The target was the RNA-binding protein Hfq from Paenibacillus.

Target sequence: MAPTKAELIQDRRLNTLRKNRAICTIIIMNGARIKGTIDAFDKFVVLIRESKSKQYLIYKHAISTIVTDTAVEFDS

Starting nanobody, numbered sequentially along the chain: QVQLQESGGGLVQAGGSLRLSCAASGTTISFKIVGWYRQAPGKEREFVATIFIVGNTEYADSVKGRFTISRDNAKNTVYLQMNSLKPEDTAVYYCAVSEFGYGKSEEDFDYWGQGTQVTVSS

Backbone model:
Amino acid sequence: MAPTKAELIQDRRLNTLRKNRAICTIIIMNGARIKGTIDAFDKFVVLIRESKSKQYLIYKHAISTIVTDTAVEFDS
Amino acid sequence: QVQLQESGGGLVQAGGSLRLSCAASGTTISFKIVGWYRQAPGKEREFVATIFIVGNTEYADSVKGRFTISRDNAKNTVYLQMNSLKPEDTAVYYCAVSEFGYGKSEEDFDYWGQGTQVTVSS
Repeated sequence: MAPTKAELIQDRRLNTLRKNRAICTIIIMNGARIKGTIDAFDKFVVLIRESKSKQYLIYKHAISTIVTDTAVEFDS
Repeated sequence: QVQLQESGGGLVQAGGSLRLSCAASGTTISFKIVGWYRQAPGKEREFVATIFIVGNTEYADSVKGRFTISRDNAKNTVYLQMNSLKPEDTAVYYCAVSEFGYGKSEEDFDYWGQGTQVTVSS
């Protein structure tokens, strides 16, 4: 299954955040906030690391918002 | 340094089975995308199977129902169980690993193994 244009833009942004080890906050649809850096992602999930000992696996369909703590630019 | 080592290839009669292993070192394969590709002589490398971060799988149409990809995190190894083998399955089989992407294109994978030969005699 090929990704939509919106999915490609989202994946490019996620990869920029991962490559740069940018601190971000993922907000879940239930309102929970998870702050950390992105270790990995695929078409289904994002792995965000809060600390050396704590990593969250978040299903993409449960994500409401991703907030970056620093401005991050990417090329489309 | 990430290294992937395939094993389990060999010569088998049509209708037989083989299980390929892809052992990783220098990284863990848990929570990563792992794929199998194959290349027959004179042909382009083609997608075979992918296992995603949480265990979802996808297969090429030519192997659906015959091949099964699986992951053993404790052994840091991914397997390809190949059943009902056909002569057209003859190829060098490669495993590959990535931390991101959709898992169907060679460009999605960062690290590749050296390959293991599978030969299916008629």

All structures, and all gains, losses and ties in binding, were computational estimates rather than measurements.

## Trial 1

Binder phenylalanine 31 was changed to tryptophan, valine 54 to leucine and phenylalanine 100 to tyrosine. On the target, Phe31 had touched Leu47 and Leu57; Val54, Val45 and Leu57; and Phe100, Asn15, Arg18 and Phe41. The variant was predicted to preserve affinity, and the starting design remained the running best. Those contacts persisted and Leu54 also reached target Tyr59, so the larger side chains apparently fitted without net benefit.

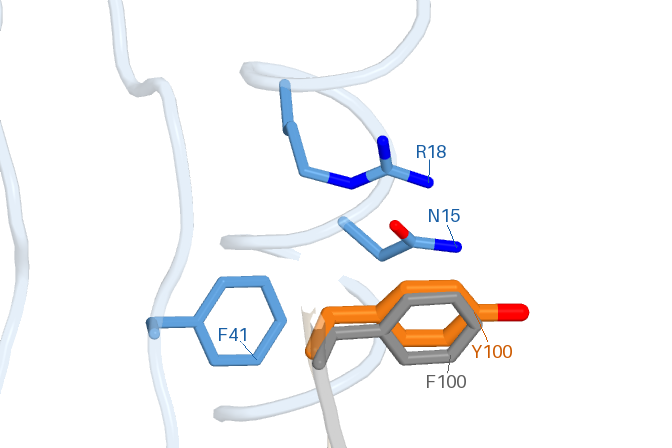
Phenylalanine 100 (gray) to tyrosine (orange), with target Asn15, Arg18 and Phe41 (blue). Only one of the repeated predictions is pictured each time, with dashes for its possible hydrogen bonds; the text counts only contacts that most of the models share.

## Trial 2

Phenylalanine 31 became tyrosine, isoleucine 53 histidine and asparagine 56 leucine. Phe31 had rested on target Leu47 and Leu57, and Asn56 on Phe44. Ile53 had packed against target Ala40, Phe41, Asp42 and Val45, with a backbone hydrogen bond to Asp42. The combination greatly impaired predicted binding and was dropped. No reliable complex emerged. A polar ring may have suited Ile53's largely nonpolar site poorly, but no change was isolated.

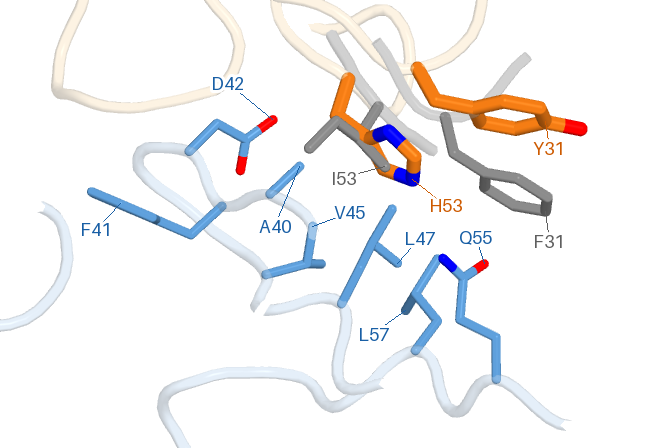
Isoleucine 53 to histidine and phenylalanine 31 to tyrosine, near target Phe41, Val45 and Leu47.

## Trial 3

Phenylalanine 100 in CDR3, which lay against target Asn15, Arg18 and Phe41, was changed to glycine. The model looked like a better binder and became the running best. Gly100 only grazed those residues, but binder Tyr102 gained a backbone hydrogen bond to target Asp11. Removing the ring may have let the loop settle more favorably.

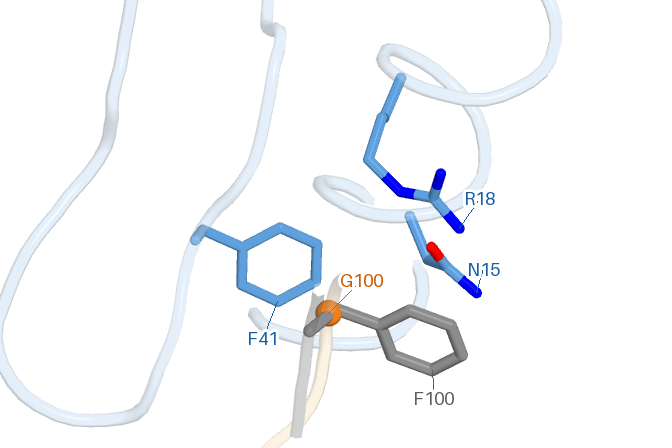
Phenylalanine 100 to glycine, with target Asn15, Arg18 and Phe41.

## Trial 4

Glycine 101, in faint contact with target Asp11, Phe41, Asp42 and Lys43, became serine. With serine in place, computed affinity was essentially unchanged, and glycine was kept. Ser101 brushed only Phe41 and Asp42, and binder Tyr102 lost its hydrogen bond to Asp11. A small side chain seemed tolerable here.

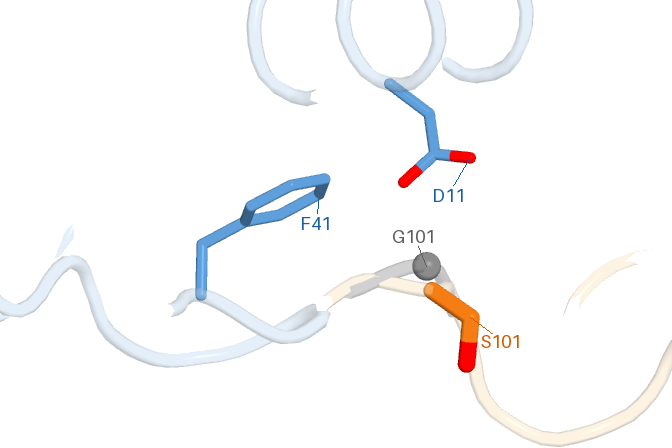
Glycine 101 to serine, with target Asp11 and Phe41.

## Trial 5

Isoleucine 53 became lysine, glutamate 99 tryptophan and tyrosine 102 glutamate. Ile53 had occupied the target's Ala40–Val45 patch. Glu99 had formed a salt bridge with target Arg18 and a backbone hydrogen bond with Phe41, while Tyr102 had contacted Pro3, Lys43 and Asp11. This binder was expected to bind far less avidly than the running best and was discarded. It could not be placed with confidence. Burying a lysine, losing the salt bridge or bringing an acid near Asp11 could each have contributed.

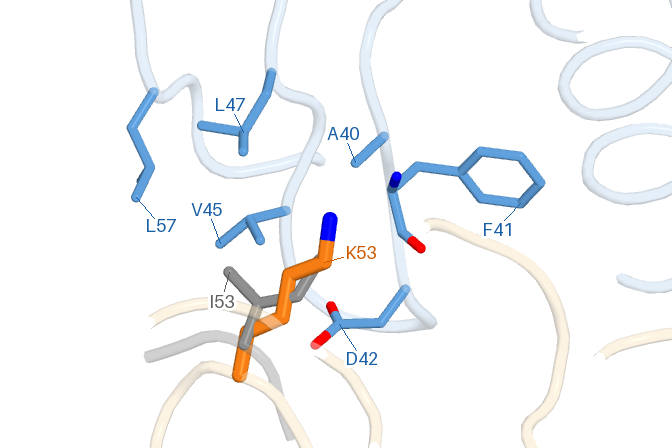
Isoleucine 53 to lysine, with target Ala40, Phe41, Asp42 and Val45.

## Trial 6

Tyrosine 102 was changed to arginine. It had packed against target Pro3 and Lys43 and made a backbone hydrogen bond to Asp11. The variant's predicted grip was tighter, making it the running best. Arg102 packed against Pro3 and Asp11 and formed a salt bridge with Asp11. That pairing probably outweighed repulsion from the target's nearby Lys43 and Lys60.

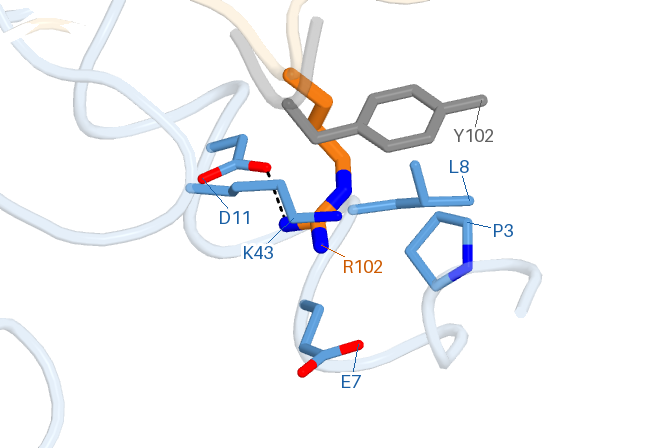
Tyrosine 102 to arginine, with target Pro3, Asp11 and Lys43.

## Trial 7

Glutamate 58 in CDR2, the salt-bridge partner of target Lys43, became lysine. The change was classed as sharply lowering predicted affinity and was rejected. Lys58 sat close to Lys43, so replacing attraction with repulsion was the likely cause.

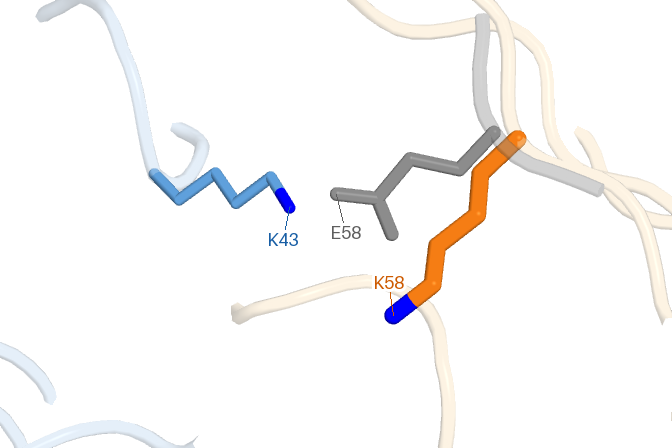
Glutamate 58 to lysine, with target Lys43.

## Trial 8

Phenylalanine 31 and phenylalanine 52 each became isoleucine, and glycine 100 became serine. Phe31 had touched target Leu47, Phe52 had covered Asp42, Lys43 and Phe44, and Gly100 had skimmed Asn15, Arg18 and Phe41. Together the changes severely weakened modelled binding and were dropped. The binding arrangement became uncertain. Branched side chains may have been poor substitutes for two flat rings, though serine could have shared the blame.

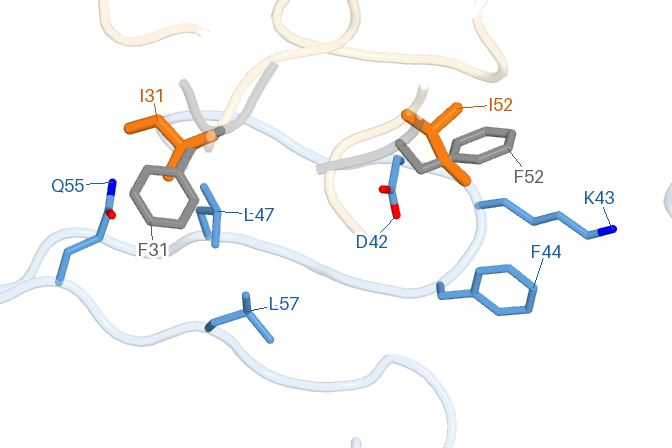
Phenylalanines 52 and 31 to isoleucine, with target Asp42, Lys43, Phe44 and Leu47.

## Trial 9

Glutamate 99 became threonine, lysine 104 arginine and aspartate 110 glutamate. Glu99 had paired with target Arg18 and the backbone of Phe41, Asp110 had scarcely reached Arg18, and Lys104 had lacked a consistent contact. The variant looked like a better binder in the prediction, and all three changes entered the running best.

Thr99 kept the backbone bond, hydrogen-bonded to Arg18 and packed against target Ala40. The longer Glu110 took over the salt bridge, while Arg104 still had no steady partner. Giving Arg18 two polar partners plausibly helped, although individual contributions were not separated.

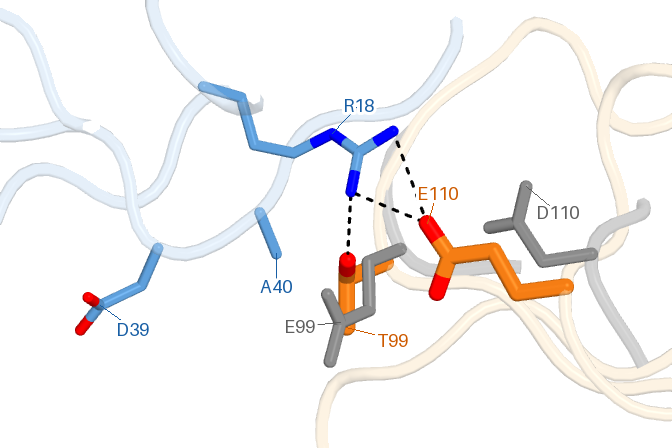
Glutamate 99 to threonine and aspartate 110 to glutamate, with target Arg18 and Ala40.

## Trial 10

Asparagine 56 became histidine, glycine 101 tyrosine and glutamate 110 alanine. On the target, Asn56 had touched Phe44, Gly101 had made a backbone hydrogen bond with Phe41, and Glu110 had paired with Arg18. Once these changes were in, predicted affinity was much lower, and none was kept. His56 still met Phe44, and Tyr101 retained the backbone bond and reached Asp42, but Ala110 lost contact. The missing salt bridge and the bulk at 101 were both plausible causes.

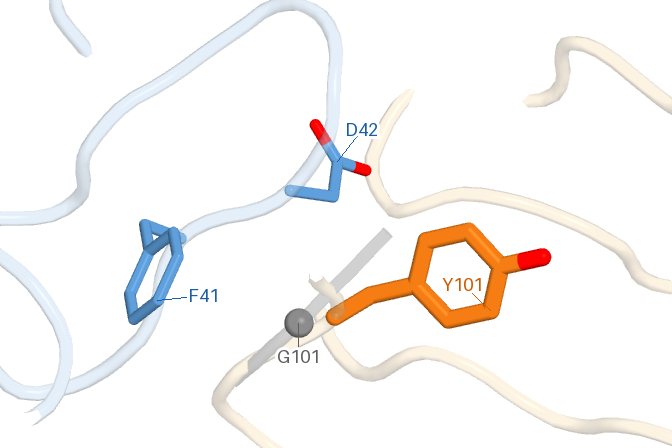
Glycine 101 to tyrosine, with target Phe41 and Asp42.

## Trial 11

Asparagine 56, resting on target Phe44, became arginine. The variant was expected to bind about as avidly as the running best, which stayed in place. Arg56 also lay against Phe44, suggesting that this contact did not specifically require asparagine.

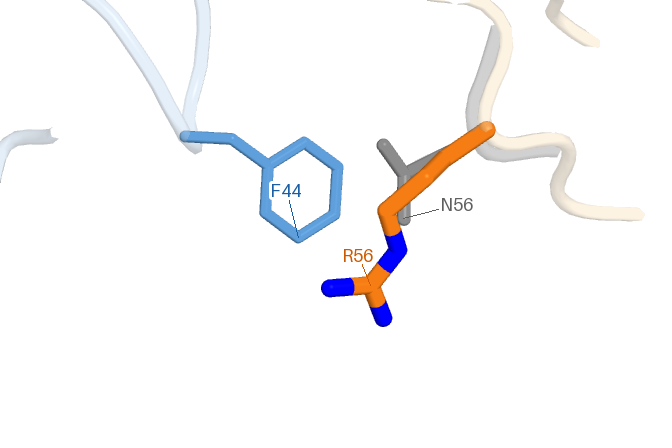
Asparagine 56 to arginine, with target Phe44.

## Trial 12

Arginine 102 was changed to lysine. It had packed against target Pro3, Asp11 and Lys43, forming a salt bridge with Asp11. The computed grip was looser, so arginine stayed. Lys102 kept the salt bridge but lost the packing. Charge alone seemed insufficient, and arginine's broad, flat end group probably covered this surface better.

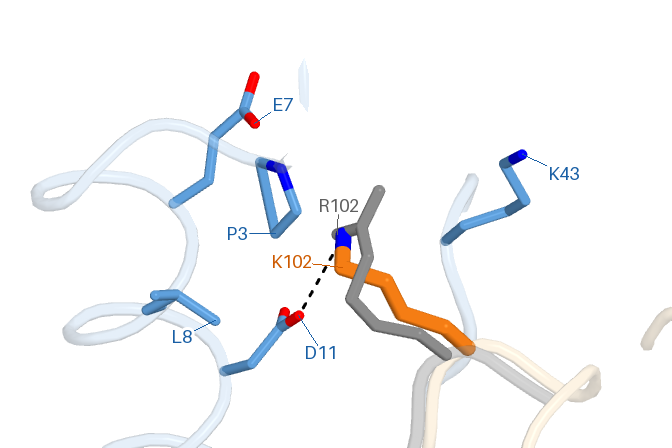
Arginine 102 to lysine, with target Pro3, Asp11 and Lys43.

## Trial 13

Isoleucine 33 became glycine, isoleucine 53 methionine and asparagine 56 arginine. They had touched target Asp42, the Ala40–Val45 patch and Phe44, respectively. The variant was predicted to lose considerable affinity and was set aside.

Met53 and Arg56 preserved their predecessors' contacts, but Gly33 lost Asp42. Binder Val54 shifted from target Leu57 to Tyr59, and Thr99 traded packing on Ala40 for Arg18. Since Arg56 alone had been neutral, the likelier causes were a gap at 33 or methionine's different shape.

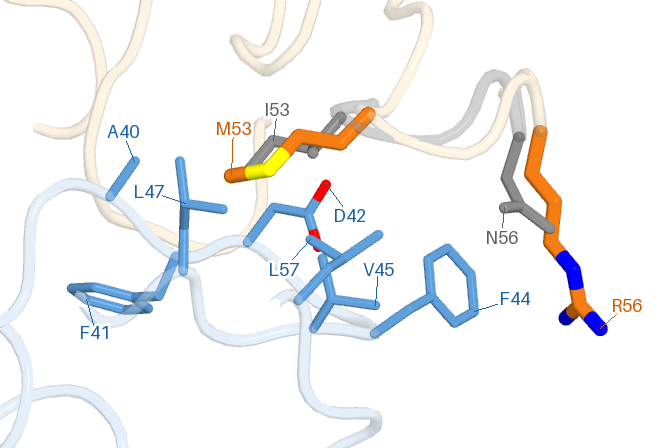
Isoleucine 53 to methionine and asparagine 56 to arginine, with target Phe41, Phe44 and Val45.

## Trial 14

Isoleucine 53, seated against target Ala40, Phe41, Asp42 and Val45, became tryptophan. This single change greatly impaired predicted binding and was not adopted. No dependable complex was obtained. The double ring was probably too large for a site that accommodated a compact aliphatic side chain.

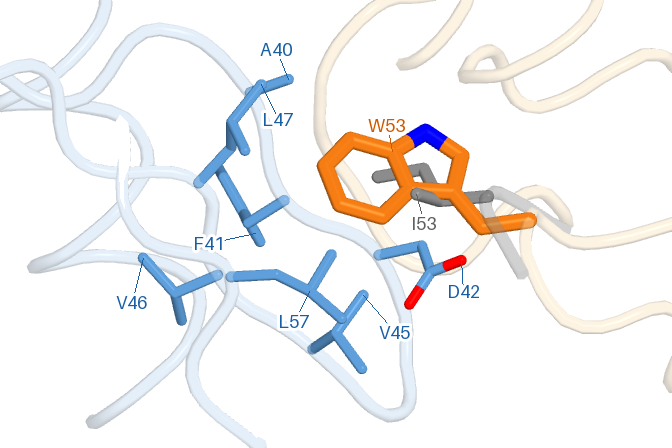
Isoleucine 53 to tryptophan, with target Ala40, Phe41, Asp42 and Val45.

## Trial 15

Threonine 99 became aspartate. It had hydrogen-bonded to target Arg18 and the Phe41 backbone and touched Ala40. The model looked like neither a better nor a worse binder, so threonine remained. Asp99 kept the Ala40 and backbone contacts and formed a salt bridge with Arg18. With binder Glu110 already paired there, a second charge may have offered little.

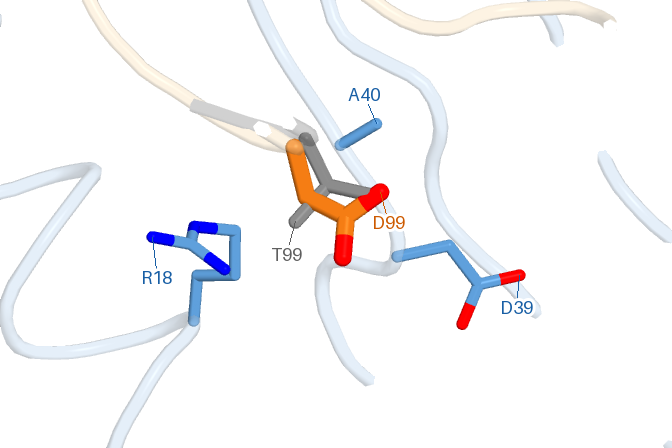
Threonine 99 to aspartate, with target Arg18, Asp39 and Ala40.

## Trial 16

Isoleucine 33 became valine, glycine 101 tyrosine and glutamate 110 histidine. Their target partners had been Asp42, the Phe41 backbone and Arg18, respectively. With these changes, expected affinity was lower, and the running best stood.

Val33 still touched Asp42, and Tyr101 kept its backbone bond and added Asp42, but His110 hardly reached Arg18. Binder Arg102 moved from target Pro3 toward Asn15 and Phe41, losing its pairing with Asp11. The two broken salt bridges probably cost more than the new packing returned.

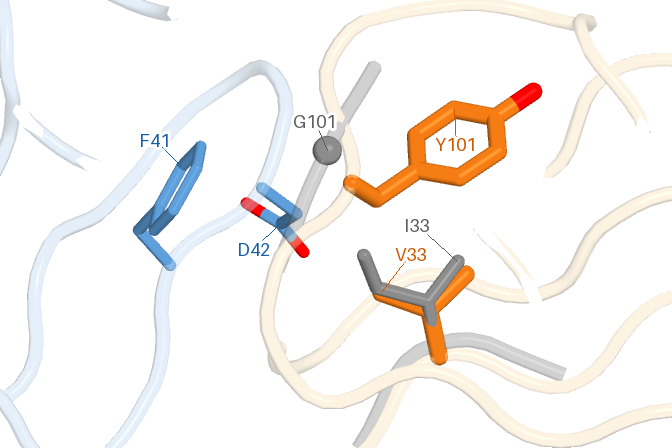
Glycine 101 to tyrosine and isoleucine 33 to valine, with target Phe41 and Asp42.

## Trial 17

Glycine 101, hydrogen-bonded backbone to backbone with target Phe41, became phenylalanine. This binder was predicted to bind much less avidly and was rejected. Phe101 lost that bond and only brushed target Asp11, Phe41, Asp42 and Lys43. Consistent with both tyrosine-containing variants at this position, a large ring seemed to suit the loop poorly.

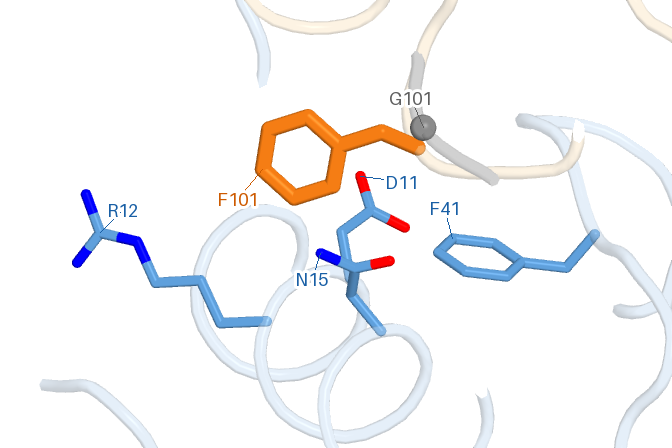
Glycine 101 to phenylalanine, with target Asp11, Asn15 and Phe41.

## Trial 18

Glutamate 58 became aspartate, and glycine 100 and arginine 102 each became tyrosine. Glu58 and Arg102 had formed salt bridges with target Lys43 and Asp11, while Gly100 had lightly touched Asn15, Arg18 and Phe41. The modelled grip was far looser, and the changes were dropped.

The shorter Asp58 no longer held Lys43. Tyr100 packed against Gly100's neighbors and Tyr102 against target Pro3, Asp11 and Lys43, but both salt bridges were gone. Their loss and the return of a ring at 100 probably combined.

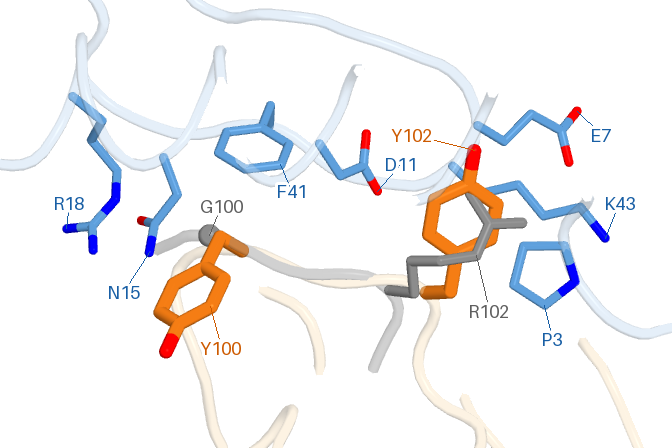
Arginine 102 and glycine 100 to tyrosine, with target Asp11, Arg18, Phe41 and Lys43.

## The final design

The overall best came from trial 9 and carried glutamate 99 to threonine, phenylalanine 100 to glycine, tyrosine 102 to arginine, lysine 104 to arginine and aspartate 110 to glutamate. It was predicted to bind far better than the starting design, with a confidently modelled interface.

Final sequence: QVQLQESGGGLVQAGGSLRLSCAASGTTISFKIVGWYRQAPGKEREFVATIFIVGNTEYADSVKGRFTISRDNAKNTVYLQMNSLKPEDTAVYYCAVSTGGRGRSEEDFEYWGQGTQVTVSS

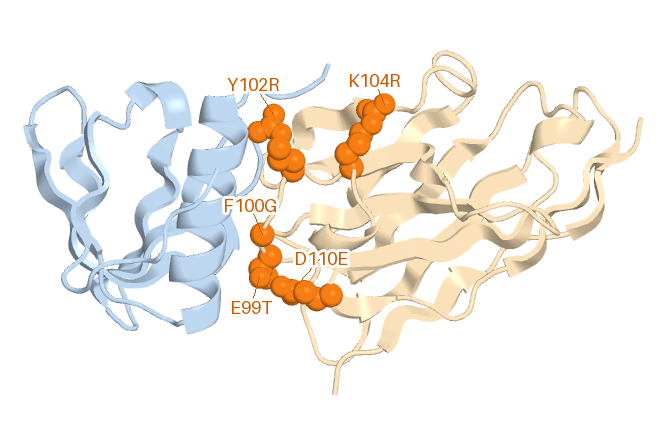
The final complex, with the target pale blue, the binder pale orange and the changed side chains as orange spheres.

## What the target wants

The predictions favored a compact aliphatic residue at binder position 53, against target Ala40, Phe41, Asp42 and Val45. Around it, aromatic rings at 31 and 52, Ile33 and an aliphatic residue at 54 supplied further packing, though these were tested only in combinations. Position 56 accepted asparagine or arginine against target Phe44.

They also favored three salt bridges from long side chains: binder Glu58 to target Lys43, Arg102 to Asp11, and Glu110 to Arg18. Threonine or aspartate suited position 99, and glycines suited 100 and 101, with the backbones of 99 and 101 bonding to target Phe41.

The changes to avoid, by these predictions, were large rings at 53 or 101, a return to phenylalanine at 100, a positive charge at 58 and lysine in place of Arg102.